Designing a minibinder against a Marinimicrobia sorting domain protein

The target is a secretion system C-terminal sorting domain-containing protein from a Marinimicrobia bacterium, and the sequence used may be just one domain of it.

Target sequence: MALPSVFALHQNYPNPFNPVTTINYDLPKEADVVIRIHDIMGREIVELVNDNQLPGYKTVNWNGINANGLPVSAGMYFYSIHAGEFHSVRKMIFLK

The site spans strand residues, including the target's H38, M76, F78, H82 and H87 to K91, and loop residues, including I40 to R43. The binder has 68 residues and meets this surface with three helices and a loop.

Starting binder: ESIFERYLKFLSKFPKKSLEELAQQLSDEDPDFDYKPGENISKEELEEKIAEEMFKMAKKQYKELKNN

The two are predicted to dock like this:
Amino acid sequence: MALPSVFALHQNYPNPFNPVTTINYDLPKEADVVIRIHDIMGREIVELVNDNQLPGYKTVNWNGINANGLPVSAGMYFYSIHAGEFHSVRKMIFLK
Amino acid sequence: ESIFERYLKFLSKFPKKSLEELAQQLSDEDPDFDYKPGENISKEELEEKIAEEMFKMAKKQYKELKNN
């Protein structure tokens, strides 16, 4: 019944992770959502989400695989959300 | 495009509040990162501080992978 009252991007769990982490985010209203992973060099690794989504408590996983289906190296990564006017970024640590 | 130009372009997409949260995460992992919560600096100054830290961490990460 309850919907989120605010947009939010939550800390991934587990963090550090091996090999999969969960990214939770909250949408209080319908939005076009984009979630991207960048490496420590600022390069885009993969786009996990790019679609219109209804309000709710949302989840997406990442397993350390880039846009070409290849594994990335261990290290620090950033995940970001763009949902309407909401923009947020957090870091995560991938272990091998 | 230089590495710093890429960092600044990436960071410019986020509001100051989100960058303050990111800076806190970086500070939690690097005691030498010169960031104080509530510090009266512009968004652009904060972006530069974060970019410098990202560069430092990128160099450290590369060295660790090479020595693996």

All structures and binding outcomes here come from computer prediction, and none has been measured experimentally. Each design is built from the best one so far, called the reference, and compared with it. Changes are always to the binder.

How does Y7N+K13H+L22F compare with the starting binder? Y7 in helix 1 hydrogen bonds to the target's I40 backbone and lies against M41 and G42. The binder's K13 grazes the target's H82 and H87, while L22 in helix 2 rests on the target's F78 and R90.

Result: The design is predicted to diminish binding. N7 makes backbone hydrogen bonds but gives up the packing, H13 stays marginal, and F22 adds the target's V89. Lost packing or extra bulk could be responsible.

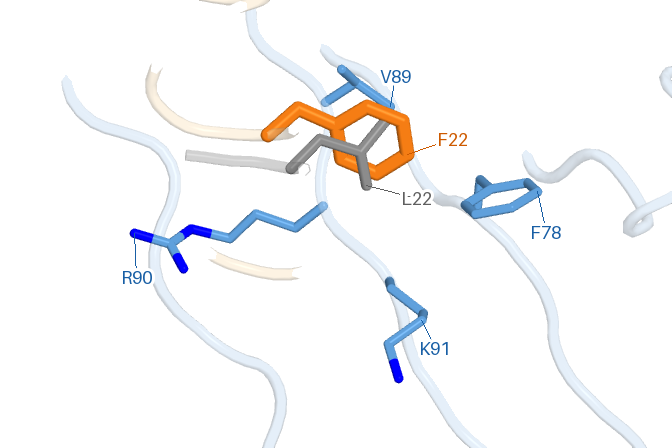
L22F beside the target's F78, V89, R90 and K91, with the old side chain gray, the new one orange and target residues blue. In every panel, a dashed line is a polar contact in that particular model; the text goes by what most predictions agree on, which may be fewer bonds.

What does K13Q do alone? The helix 1 lysine only brushes the target's H82 and H87.

Result: This change is predicted to be advantageous and enters the reference. Q13 packs against the target's H82 and hydrogen bonds to it. A neutral amide, able to donate or accept a hydrogen bond, may suit this histidine better than a charged amine.

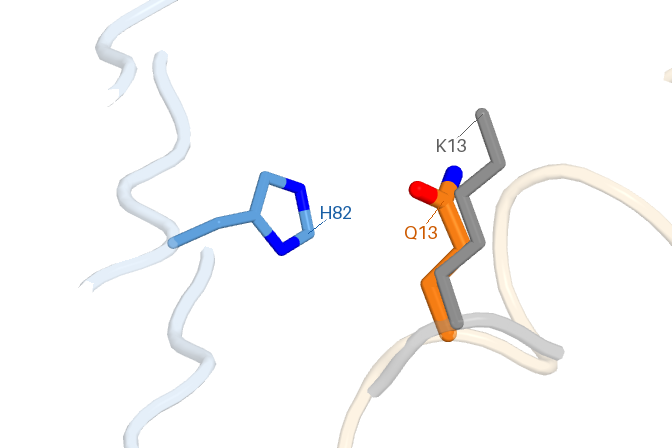
K13Q with the target's H82.

What happens with R6E+Y7R+P15S+Q61M? R6 and Y7 hydrogen bond to the backbone of the target's I40 to G42 stretch. The loop residue P15 lies on the target's H87, and Q61 in helix 3 touches the target's I40 and bonds to the M76 backbone.

Result: The combination is predicted to be severely damaging. All those hydrogen bonds disappear. E6 and S15 hardly reach the target, R7 keeps only its M41, and M61 touches its G75. Loosening several parts of the interface together probably explains the drop.

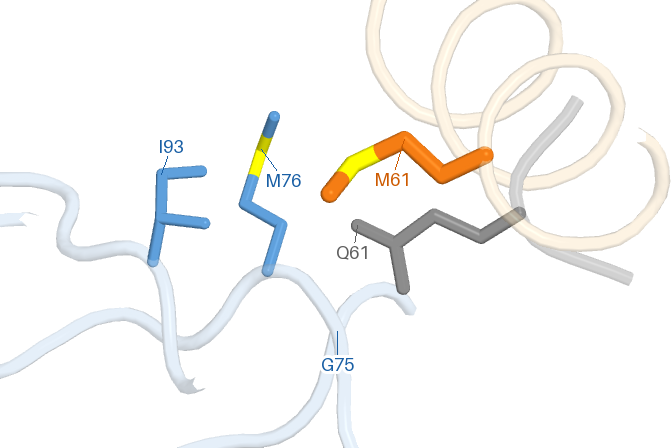
Q61M near the target's G75, M76 and I93, with the old binder laid onto the new pose.

What is the effect of F14I? F14, in the loop after helix 1, spreads across the target's S80, H82, H87, S88 and V89.

Result: This single change is predicted to diminish binding sharply. I14 reaches only the target's V89, and the binder's Q13 loses its hold on the target's H82. A short, branched side chain apparently cannot cover the patch as a flat aromatic ring does, even though both are hydrophobic.

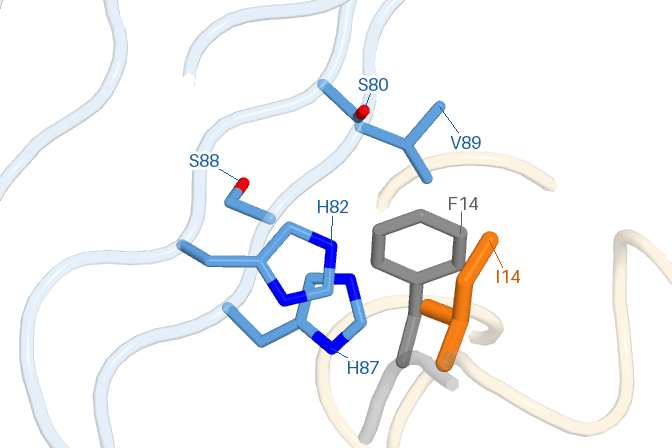
F14I with the target's S80, H82, H87, S88 and V89.

How does Y7F+F14L+A58N fare? Y7 bonds to the target's I40 backbone, F14 covers the patch around its H82 and H87, and A58 in helix 3 sits against its I40.

Result: The changes are predicted to be highly damaging, and no reliable binding arrangement emerges. Losing the ring at 14 is a plausible cause, given F14I, but the design also removes the tyrosine hydroxyl and puts a larger polar group beside a hydrophobic target residue.

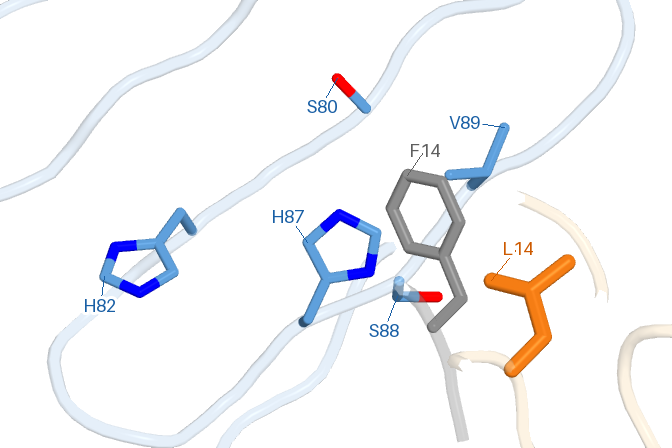
F14L with the target's S80, H82, H87, S88 and V89.

What about F14M+E21Y+L22K+M54Q? Alongside F14 on its patch, E21 in helix 2 forms a salt bridge with the target's R90. L22 packs on the target's F78 and R90, and M54 in helix 3 also meets F78.

Result: Predicted binding is greatly diminished, and the binder cannot be placed with confidence. The design removes the ring and the salt bridge while making the binder more polar opposite the target's F78. Any of these could contribute.

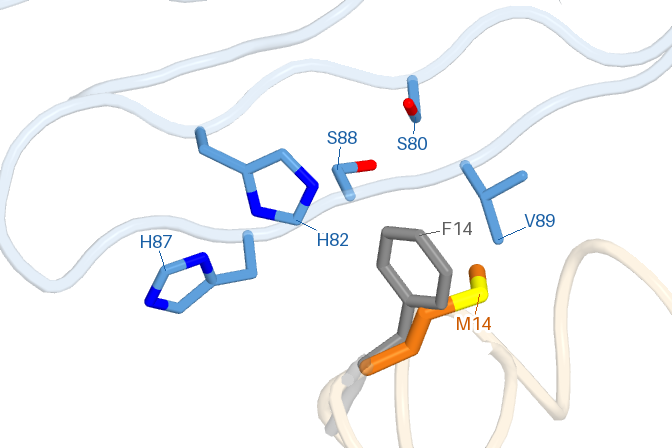
F14M laid onto the earlier pose, with the target's S80, H82, H87, S88 and V89.

How does F4M+Y7M+K17E+K49R compare? Of these binder residues, only Y7 makes steady contact, through the target's I40, M41 and G42.

Result: The set is predicted to boost binding, and all four changes are carried forward. M7 packs on the target's M41 without a hydrogen bond, so that bond appears dispensable, and the binder's F10 gains contact with the target's F78. The other three positions remain off the interface. Flexible methionine may let helix 1 settle better, but no change is isolated.

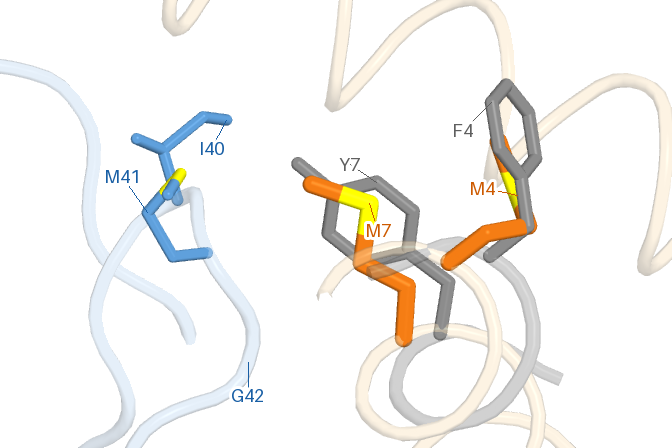
Y7M and F4M, with the target's I40, M41 and G42.

What follows from R6Y+P15E+L22H+M54L? R6 lies on the target's G42 and R43, despite sharing the latter's charge, and P15 touches its H87. L22 covers the target's F78, V89 and R90, and M54 meets its I40 and F78.

Result: This design is predicted to be strongly damaging, leaving no trustworthy pose to inspect. A polar histidine at 22 may suit the hydrophobic surface poorly, and removing proline may loosen the binder's loop.

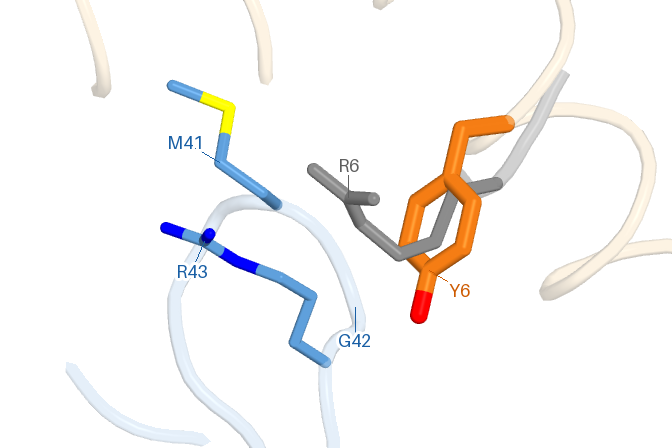
R6Y with the target's M41, G42 and R43.

What does F10H+L19E+E21L+E29W do? F10 in helix 1 rests on the target's H38, F78 and V89, and L19 in helix 2 skims that same valine. E21 and E29 form salt bridges with the target's R90 and K91, respectively.

Result: Together they are predicted to diminish binding greatly, and the binder's placement becomes uncertain. Likely costs include the loss of both acidic partners for the target's basic residues and a more polar ring at 10.

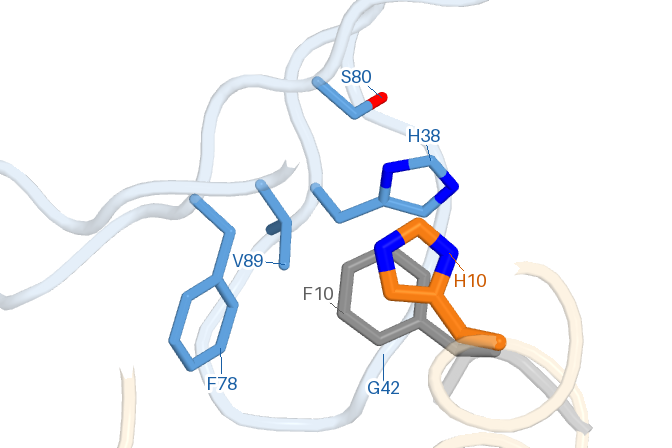
F10H laid onto the earlier pose, with the target's H38, G42, F78, S80 and V89.

How does Q13K+P31F+D32E+M57I fare? Q13 hydrogen bonds to the target's H82, and M57 in helix 3 packs on its I40 and M76. The binder's loop residues P31 and D32 have no lasting contact.

Result: The design is predicted to be tolerated, with about the same outcome, and the reference stays. I57 keeps the same hydrophobic partners, while K13 returns to a glancing contact. Either the glutamine's hydrogen bond matters less here or the other changes offset its loss.

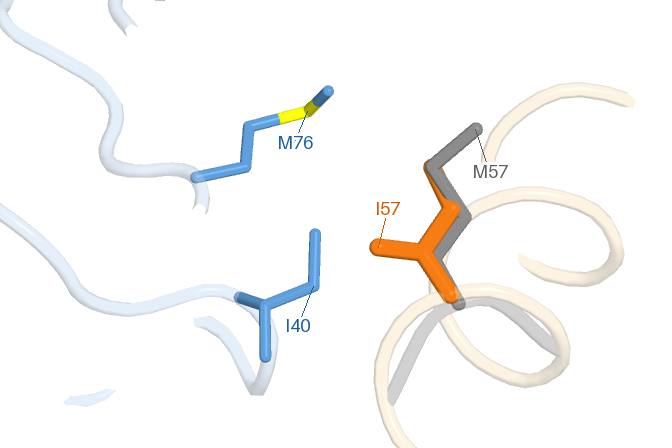
M57I with the target's I40 and M76.

What happens with Q61F? The helix 3 glutamine hydrogen bonds to the backbone of the target's M76.

Result: The change is predicted to be damaging. F61 packs on the target's A74, G75, I93 and L95 but cannot make the hydrogen bond, and helix 1 contacts shift too. The added hydrophobic contact seems not to repay the loss of a polar anchor.

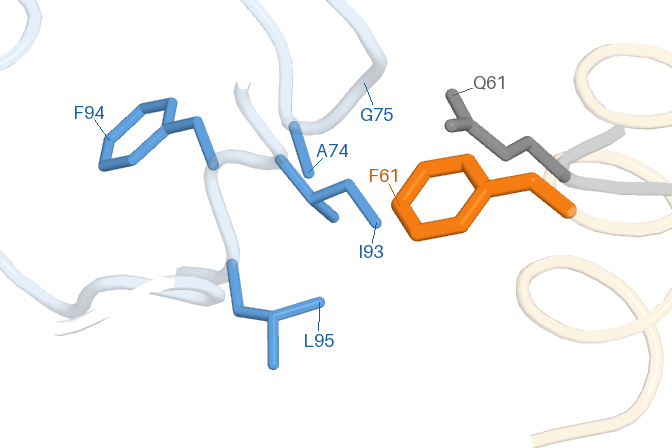
Q61F with the target's A74, G75, I93, F94 and L95, the old binder laid onto the new pose.

What is the effect of I3V+Q25E+K63G? I3 in helix 1 touches the target's M41. Q25 in helix 2 packs on the target's R90 and K91 and bonds to the K91 backbone, while the binder's K63 makes no steady contact.

Result: Predicted binding is essentially unchanged, so these changes are not kept. V3 holds the same contact, and E25 keeps the backbone bond while adding a salt bridge to the target's R90. The binder's Q61 switches its bond to the target's A74 backbone. Glycine, which tends to destabilize helices, might cancel a gain.

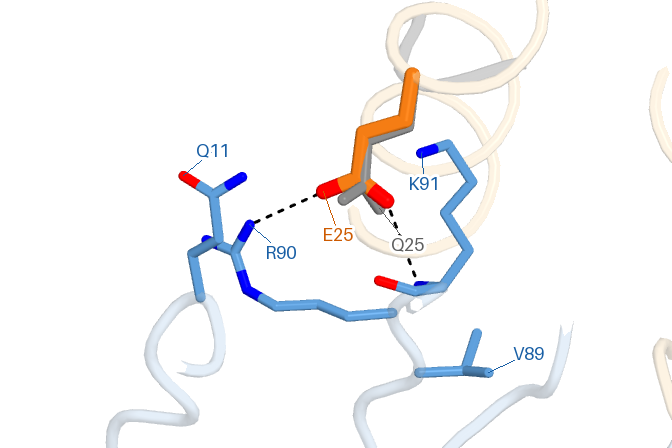
Q25E with the target's Q11, V89, R90 and K91.

How does R6E+L26M+M54T compare? R6 sits against the target's G42 and positively charged R43, L26 in helix 2 touches its M76, and M54 packs on its I40 and F78.

Result: The trio is predicted to diminish binding, even though E6 forms a salt bridge with the target's R43. M26 moves to the target's K91, and T54 keeps its partners and adds M76, but the binder's M57 loses the target's I40. Poorer hydrophobic packing may outweigh the new charge pair.

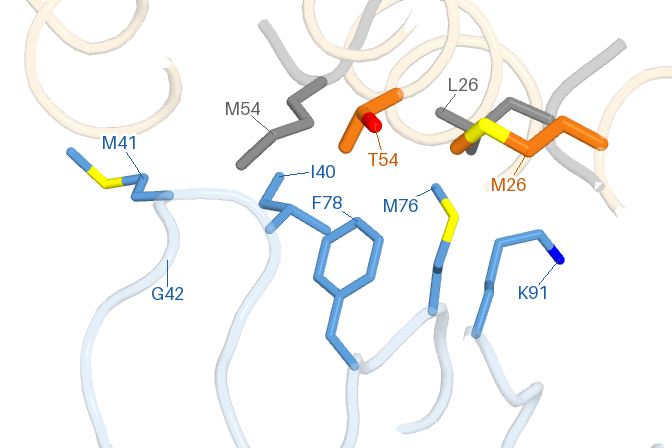
M54T and L26M with the target's I40, M41, G42, M76, F78 and K91.

What about F10N+Q25W+M57S? F10 lies on the target's H38, F78 and V89, Q25 bonds to its K91 backbone, and M57 covers its I40 and M76.

Result: A large loss of binding is predicted, with no dependable pose. Small polar residues at 10 and 57 probably leave hydrophobic target surface uncovered, and tryptophan may be too bulky at 25.

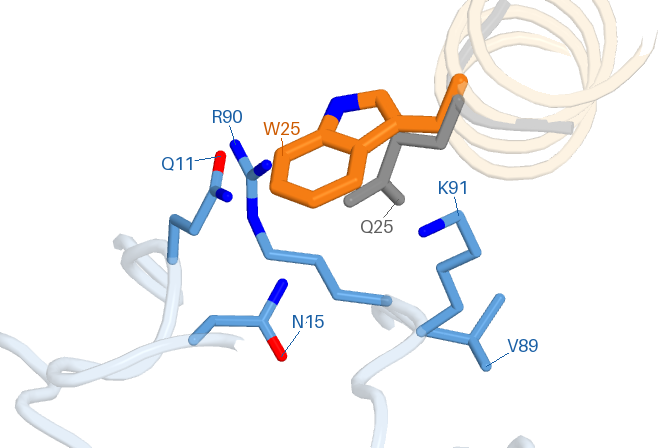
Q25W laid onto the earlier pose, with the target's Q11, N15, V89, R90 and K91.

What does Q24V+Q25E+S27L do? All lie in helix 2, where Q25 meets the target's R90 and K91, and neither Q24 nor S27 makes steady contact.

Result: The design is predicted to be advantageous and becomes the reference. E25 again adds a salt bridge to the target's R90 and keeps the K91 backbone bond. The binder's E29 gains packing on the target's M76 and I93. Since Q25E brings no net gain with I3V+K63G, its companions seem to matter, although V24 and L27 stay off the interface.

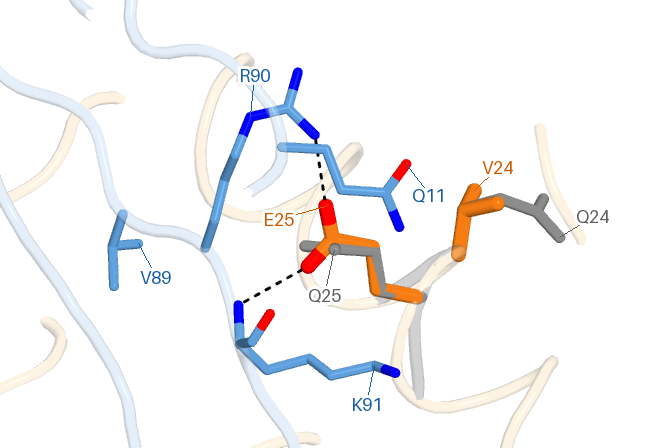
Q25E and Q24V, with the target's Q11, V89, R90 and K91.

How does M7V+Q13M+F14H+P15L fare? M7 touches the target's M41, Q13 bonds to its H82, F14 spans its patch from S80 to V89, and P15 rests on its H87.

Result: These changes are predicted to be very damaging. V7 and L15 keep their partners, but M13 loses the hydrogen bond and H14 reaches only the target's V89. The resemblance to F14I suggests that a smaller, polar ring is no substitute for phenylalanine.

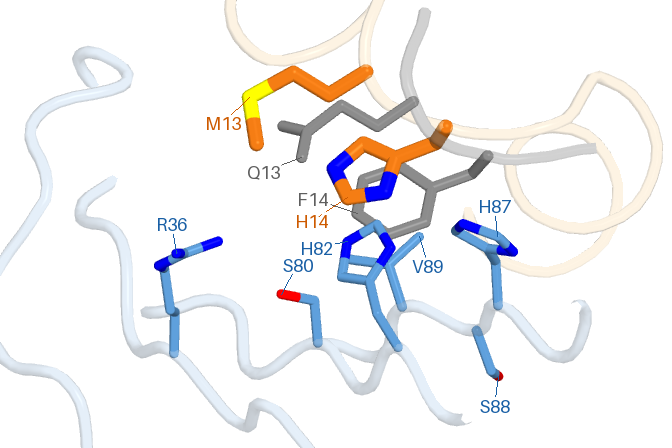
F14H and Q13M with the target's R36, S80, H82, H87, S88 and V89.

The best design overall carries F4M+Y7M+K13Q+K17E+Q24V+Q25E+S27L+K49R. It has a confidently modelled interface and is predicted to bind far better than the starting binder.

Final binder: ESIMERMLKFLSQFPKESLEELAVELLDEDPDFDYKPGENISKEELEERIAEEMFKMAKKQYKELKNN

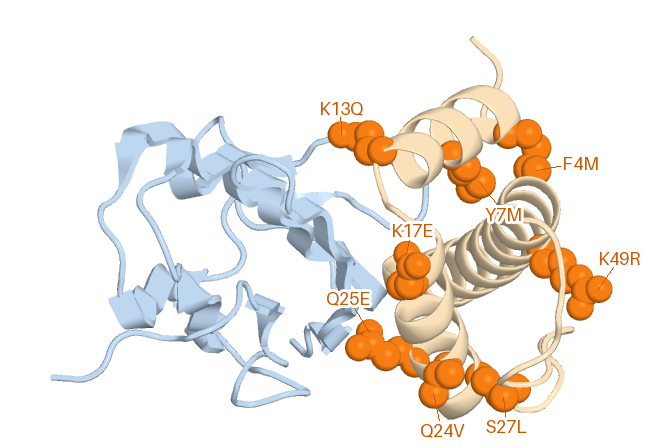
The final complex, with the target pale blue, the binder pale orange and side chains that differ from the start as orange spheres.

Against this target, the predictions most clearly favor phenylalanine at binder position 14, covering the target's H82, H87 and V89. They also favor hydrophobic side chains at binder positions 7, 10, 22, 26, 54 and 57, facing the target's I40, M41, M76 and F78, although that evidence comes from combined changes.

Around this hydrophobic center, they favor glutamine at binder position 61 for the target's M76 backbone and, less firmly, at 13 for its H82. Glutamates at binder positions 25 and 29 complement the target's R90 and K91.

The predictions argue against replacing the binder's F14, putting polar residues in the hydrophobic center, or trading Q61's hydrogen bond for bulk. A new salt bridge or extra contacts alone do not ensure better predicted binding.